Replacements in an antibody Fv against a GNAT family acetyltransferase

Target, an acetyltransferase (GNAT) family protein from Actinomycetes: MIHRVSAAEPRLLTLAVRRFGGGGTGAAAFTATPGTIAFVAADGDDVQGWCWGYLLPRPDGTSMLYLHNLEVAPQHRRRGVGRGLLSAFLQAGVRAGARTMFLITGEHNTAARRLYESMGAGLATQGPTVNYWFVLPATE

Starting Fv, with heavy chain (HC) and light chain (LC) each numbered sequentially: VH: QVQLKESGPGLVAPSQSLSITCTVSGFSVTSYNVHWVRQPPGKGLEWLGVIFNTGGTDYNSALMSRLSINRDNSKSQVFLKLNSLQTDDTAIYYCARMLMSGFLPFGYWGQGTLVTVSA VL: DIQMTQSPASLSASVGETVTITCRASENIYNLLAWYQHKQGKSPQLLVYNADLLLEGVPSRFSGSGSGTQFSLKINSLQPEDFGSYYCQHSASEPWTFGGGTKLEIK

The two are predicted to dock like this:
């Protein structure tokens, strides 16, 4: 079953963080933050997959959707969990007024690329891009 | 206005190959996935396969040894080829486009073209 | 492959009646289910996507429901233009199988 996680009911997101994210206690704060969107695929407490990301308002008043992470447990792959999660995430973004979504995946991650393409995702029209990272200092 | 139109041979002999062209307008084949569906006489709808906007394909496993889907982006055309025809390949063949990016059902359909496989 | 069992195969009803068509998937397809209307001599037309979302322009007397493996299409207050065939379809995994169809006839 695909569940939208909210600040009122963050428990499934906490379980998903343990399964896929290595632990932590940020699920309630994440769901309370405006613009966050998360879904968990679960059968009771058996977490099968998750996805999360953001609705990103732009200065011109439009919004775009960003899928930061989508993961499916190995034993649940190729059974529609990934499509179910992605469909729910996209539907939530459309309801919130987003007209586009972007995501980043590894160039050689064939399984993820196949999922996204099967759902009609295309490559950036501006051409190939690279992504850069800054590692920022901790605050005191 | 989104439109799809199938063009096929009408009558084809068994053991030969079927080729159908889907000509589209109102969208680019590089922006949306295009699917093929058929309906044998008196029977239900059968999904055949898809060509992704990126050019990748996927096929109904029951037909994948005989079926290929290709496209010509500059002509706005998608092609279905089905080899080693049998009489039970007689059907109305449709091409269809996904509703919108990220929403999988077929929101736009061609009018269909009847193909009869008979000696 | 995921098998879609649609019932009934045919249904007779009068204008003004309410009918329900059901569709069962052999495995969990979440909400990845669509309903189509197919009138003889025309192309199929999408009615419902994601199990319960009505396509813009489709009359509100149509409604979809269900998730997982059990799904329904309900048509309230049948009109003359509603008679024809109805199909469900999943998109959870390849192949994207259709149900066997329901022929809705005027009685």

All structures and outcomes here were predicted by a model, and experiments might show something different.

1. HC F52W was inferior by the score to the starting design. In CDR-H2, HC F52 had rested against R114, E117 and S118 on a target helix. Tryptophan kept those partners, and HC N53 gained contact with target G120, so lost contacts did not explain the result. The larger ring may have fitted the helix surface less well. The starting design remained the running best.

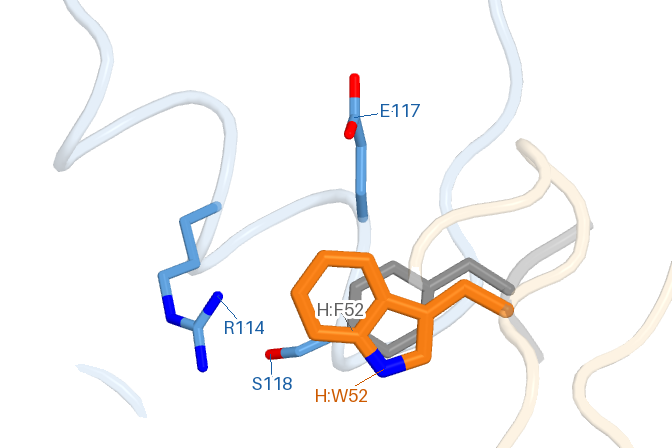
HC F52W beside target R114, E117 and S118, with the old side chain in gray, the new one in orange and target residues in blue. The close-ups each come from a single predicted structure, whose polar contacts are dashed; the discussion ignores those that don't recur across predictions.

2. HC T54W was predicted to be severely damaging and was discarded. The CDR-H2 threonine had both lain against target E117 and hydrogen-bonded to it, whereas the mutant could not be placed reliably on the target. Exchanging a compact hydroxyl-bearing side chain for a bulky indole probably removed that bond and crowded the site.

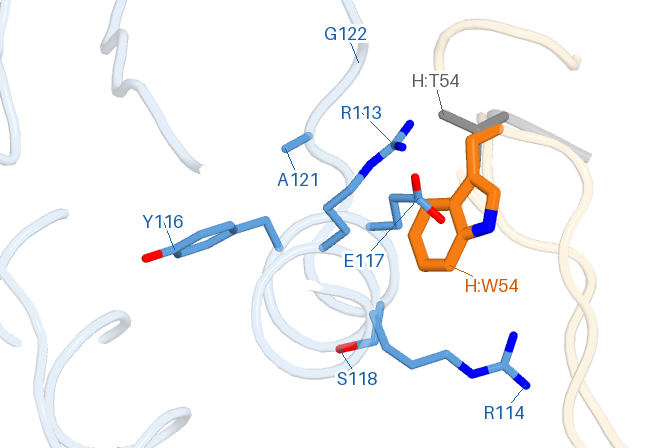
HC T54W laid onto the earlier design's pose, near target R114, E117 and S118.

3. With HC N33Y + LC S93N, the modelled interface deteriorated sharply, and neither replacement was kept. HC N33 in CDR-H1 had hydrogen-bonded to the backbone of target E117 and S118, while LC S93 in CDR-L3 had only grazed target R78 and R83. The mutant had no dependable binding geometry. Losing a short amide suited to backbone bonding was a plausible cause, but neither replacement was tested alone.

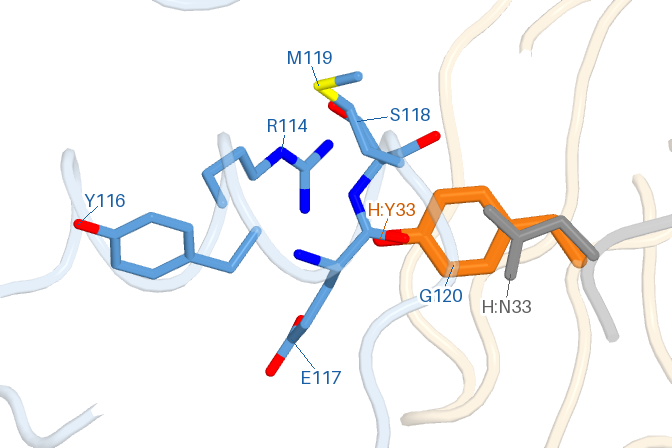
HC N33Y laid onto the earlier design's pose, near target E117, S118 and M119.

4. HC F52I was far inferior by the score and was dropped. The phenyl ring had covered target R114, E117 and S118; with isoleucine, the model did not settle on a complex. Taken with mutant 1, this suggested that the site needed a flat aromatic face of about phenylalanine's size, which a branched aliphatic group could not supply.

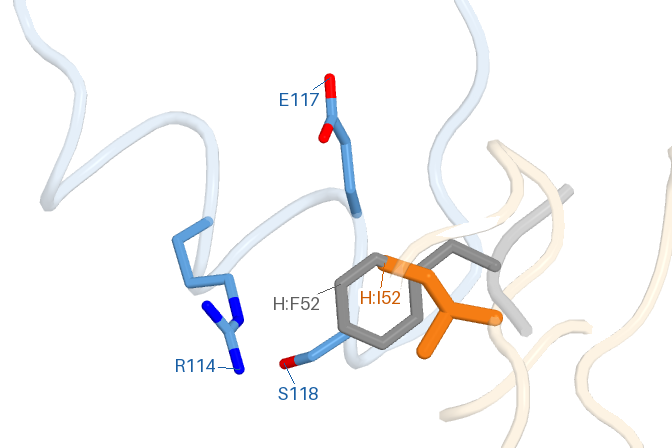
HC F52I with target R114, E117 and S118.

5. HC S31F was predicted to be tolerated, with no real gain. The CDR-H1 serine had only brushed target G120, and phenylalanine made similarly faint contact with target G120 and T125. The ring apparently found little surface to bury at this edge of the interface. The running best kept serine.

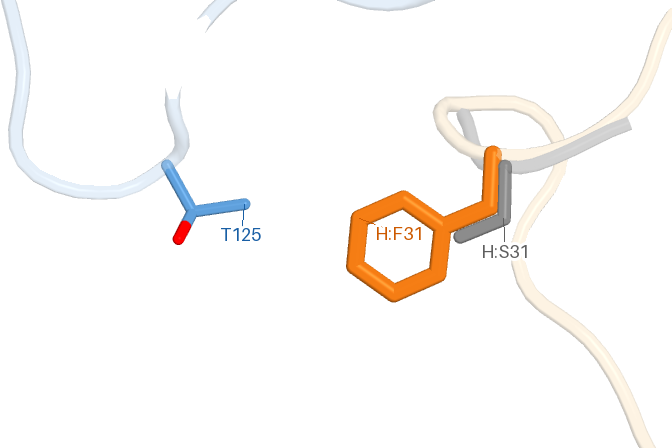
HC S31F near target T125.

6. HC S101N left the score essentially unchanged and was not adopted. In CDR-H3, serine had hydrogen-bonded to the backbone of target G120, in the loop following the helix. Asparagine lay against that glycine without the bond, and LC N50 also lost its hydrogen bond to target Q91. Either the new contact compensated or these bonds contributed little.

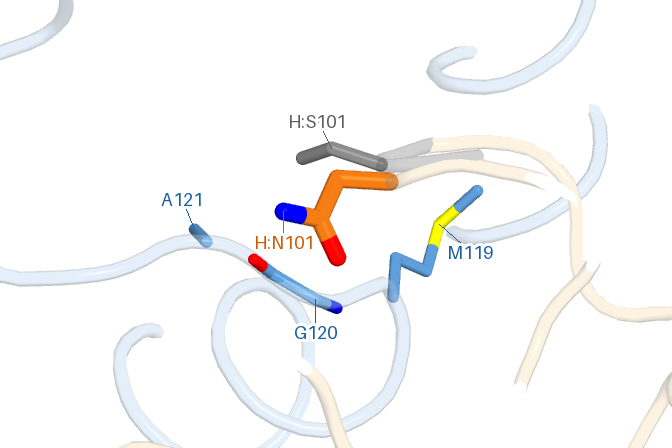
HC S101N with target M119, G120 and A121.

7. The modelled interface improved with LC S93T. Serine had made only glancing contact with target R78 and R83, but threonine sat against target loop residue R79, and neighboring LC A92 gained a backbone hydrogen bond to target R83. The added methyl group probably offered the arginine some nonpolar surface, and the β-branch may have steadied CDR-L3. This mutant became the running best.

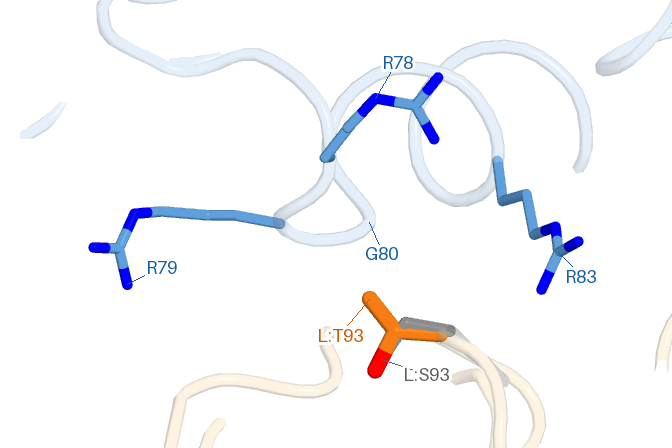
LC S93T with target R78, R79, G80 and R83.

8. LC T93I scored level with the running best. Isoleucine leaned on target R79 just as threonine had. The hydroxyl therefore seemed dispensable, and the β-branched shape common to both residues was the likelier advantage over serine. Extra nonpolar bulk added nothing evident, so threonine stayed.

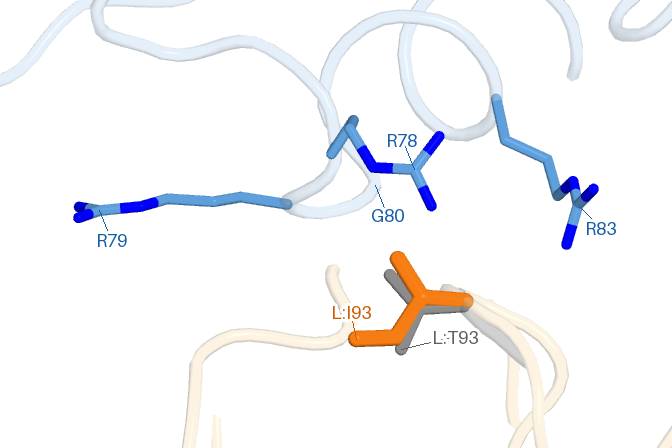
LC T93I with target R78, R79, G80 and R83.

9. HC G107K was predicted to be advantageous and joined LC S93T in the running best. Neither glycine nor lysine at this CDR-H3 position touched the target consistently, so the contacts offered no explanation. Replacing a flexible glycine might have restricted the loop's conformation, but that remained conjecture.

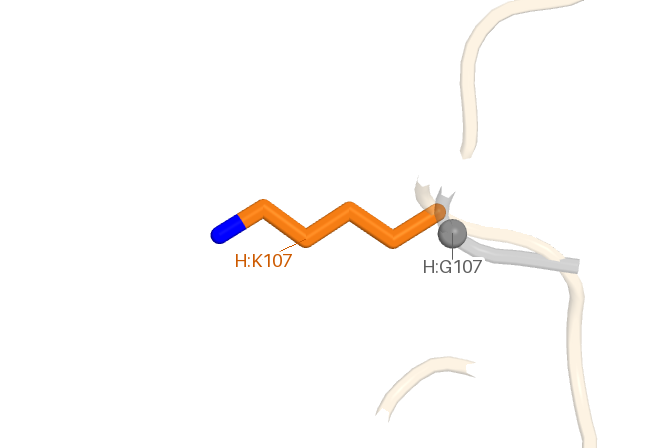
HC G107K, with no target residue close enough to be drawn.

10. HC F103W caused a large deterioration of the modelled interface and was rejected. In the running best, this CDR-H3 phenylalanine had nestled against L90 and V94, a hydrophobic patch on another target helix. No trustworthy arrangement of the complex emerged with tryptophan. Although also aromatic, the indole was probably too large for the available space.

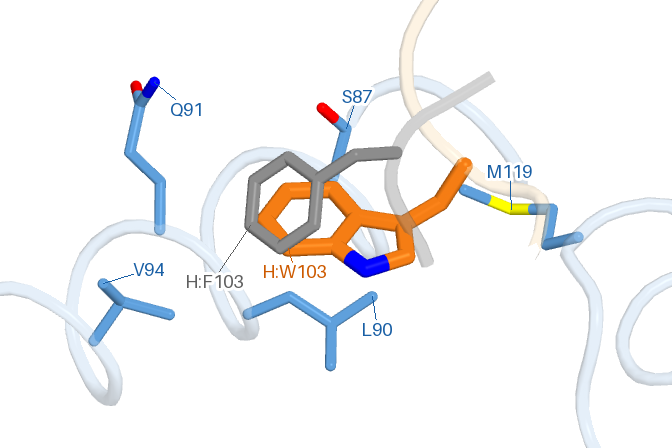
HC F103W with target S87, L90, Q91, V94 and M119.

11. HC F103Y + LC L53M was inferior by the score, and both replacements were dropped. The contact of HC F103 with target L90 and V94 gave way to light touches on target L90, Q91, V94 and M119. In CDR-L2, LC L53 had rested on target Q91, whereas methionine only skimmed target Q91 and R95. LC N50 also lost its hydrogen bond to target Q91. A hydroxyl may have suited the hydrophobic patch poorly, but both positions loosened and their effects could not be separated.

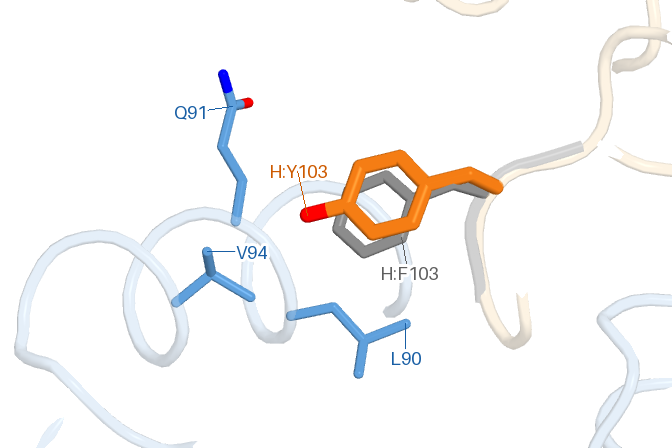
HC F103Y with target L90, Q91 and V94.

12. The pair HC T54I + LC L32F was predicted to be highly damaging and was not carried forward. Isoleucine stayed against target E117 but could not hydrogen-bond to it. In CDR-L1, leucine had contacted target R83, and phenylalanine spread onto target G84 and S87 as well. Elsewhere, HC F52 gained contact with target R114, but HC F103 lost target L90, LC Y30 lost target G84, and LC N50 lost its bond to target Q91. The missing hydroxyl, displacement by the larger ring, or both could have been responsible.

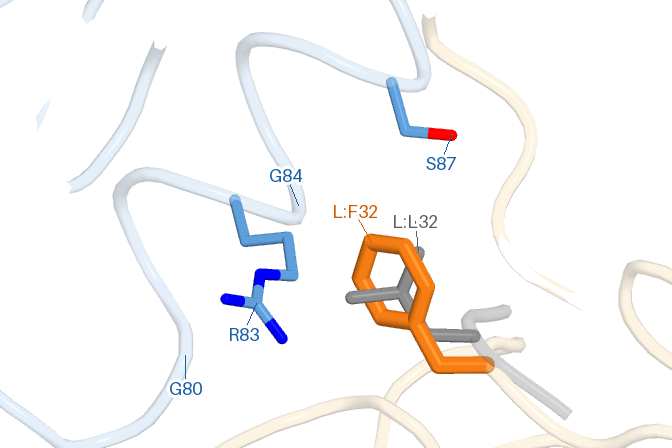
LC L32F with target G80, R83, G84 and S87.

13. LC Y30F + LC N31D, both in CDR-L1, was superior by the score and became the running best. Phenylalanine covered the same target surface as tyrosine: I2, G80, V81 and G84. Asparagine had been in marginal contact with target S87 and Q91, whereas aspartate hydrogen-bonded to Q91, as suits a carboxylate facing an amide donor. LC N50 exchanged its own bond to target Q91 for simple contact, and HC F52 gained target R114. HC F103 lost target L90 and LC L53 lost target Q91, but those losses were apparently outweighed.

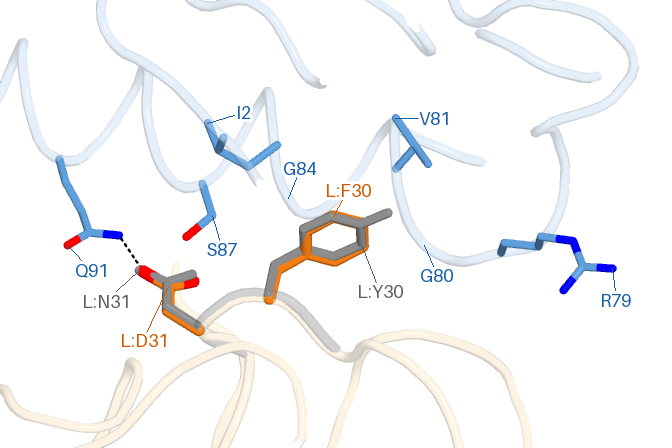
LC Y30F + LC N31D with target I2, G80, V81, G84, S87 and Q91.

14. HC V34L + LC F30Y made no appreciable difference to the modelled interface. HC position 34 in CDR-H1 had no persistent target contact as either valine or leucine. The restored LC tyrosine lay on target I2, G80, V81 and G84, as phenylalanine had. Both conservative replacements seemed to be accommodated, and the running best stood.

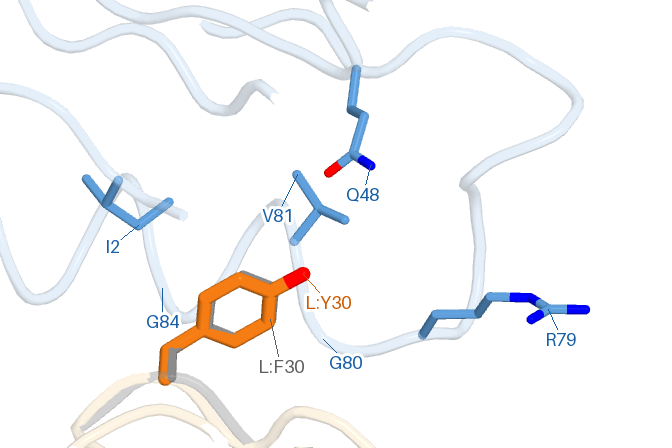
LC F30Y, from the double mutant, with target I2, G80, V81 and G84.

15. LC F30Y alone was predicted to be tolerated without benefit, so phenylalanine was retained. The ring again covered target I2, G80, V81 and G84, although HC F52 lost contact with target R114. Either aromatic residue seemed adequate on this largely nonpolar surface. Because this mutant kept LC D31 and held its score, the gain in mutant 13 most likely came from LC N31D.

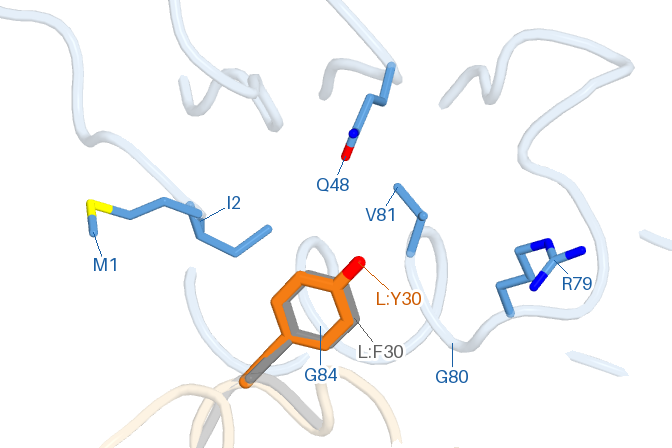
LC F30Y with target I2, G80, V81 and G84.

16. For HC M98E, the modelled interface deteriorated greatly, and the replacement was discarded. The CDR-H3 methionine had lain against target G120; with glutamate, the position of the Fv on the target became uncertain. A carboxylate there would probably have been partly buried near backbone carbonyls, with no positive partner to offset the loss of water.

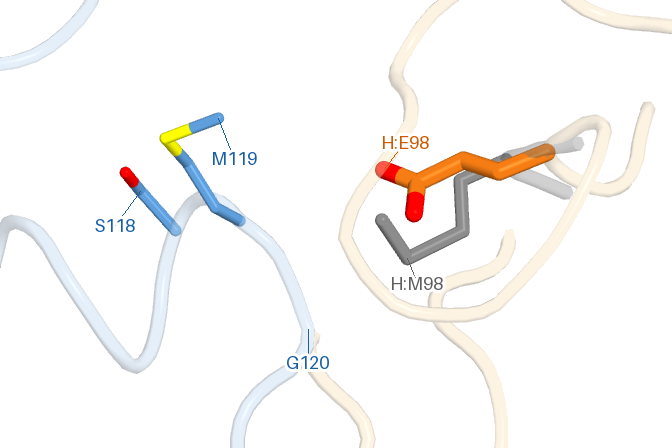
HC M98E with target S118, M119 and G120.

The overall best was mutant 13, which carried HC G107K + LC Y30F + LC N31D + LC S93T. It was far superior by the score to the starting design, and its interface was predicted with confidence.

Final sequence: VH: QVQLKESGPGLVAPSQSLSITCTVSGFSVTSYNVHWVRQPPGKGLEWLGVIFNTGGTDYNSALMSRLSINRDNSKSQVFLKLNSLQTDDTAIYYCARMLMSGFLPFKYWGQGTLVTVSA VL: DIQMTQSPASLSASVGETVTITCRASENIFDLLAWYQHKQGKSPQLLVYNADLLLEGVPSRFSGSGSGTQFSLKINSLQPEDFGSYYCQHSATEPWTFGGGTKLEIK

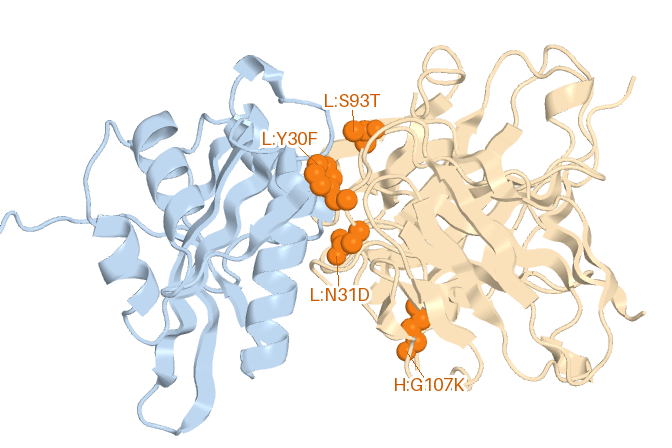
The final complex, with the target in pale blue, the binder in pale orange and the side chains that differ from the start as orange spheres.

Along target R114 to A121, the predictions favored closely sized HC side chains: phenylalanine at HC 52 over the helix, and uncharged methionine at HC 98 against target G120. Small polar residues supplied hydrogen bonds, HC T54 to target E117 and HC N33 and HC N53 to the target backbone. HC G102 bonded to the backbone of target M119, with HC L104 resting on that residue. Near target V94, phenylalanine was preferred at HC 103.

Along target R79 to Q91, the predictions favored an aromatic ring at LC 30, aspartate at LC 31 for target Q91, and a β-branched residue at LC 93 for target R79. Target R83 was held by a salt bridge from LC E94, backbone hydrogen bonds from LC S91 and LC A92, and contact with LC L32. Lysine at HC 107 was favored without steady target contact.

The predictions argued against tryptophan at HC 52, 54 or 103, isoleucine at HC 52, and negative charge at HC 98. HC N33Y, HC T54I, HC F103Y, LC L32F, LC L53M and LC S93N also warranted caution, though each appeared only within an unfavorable pair.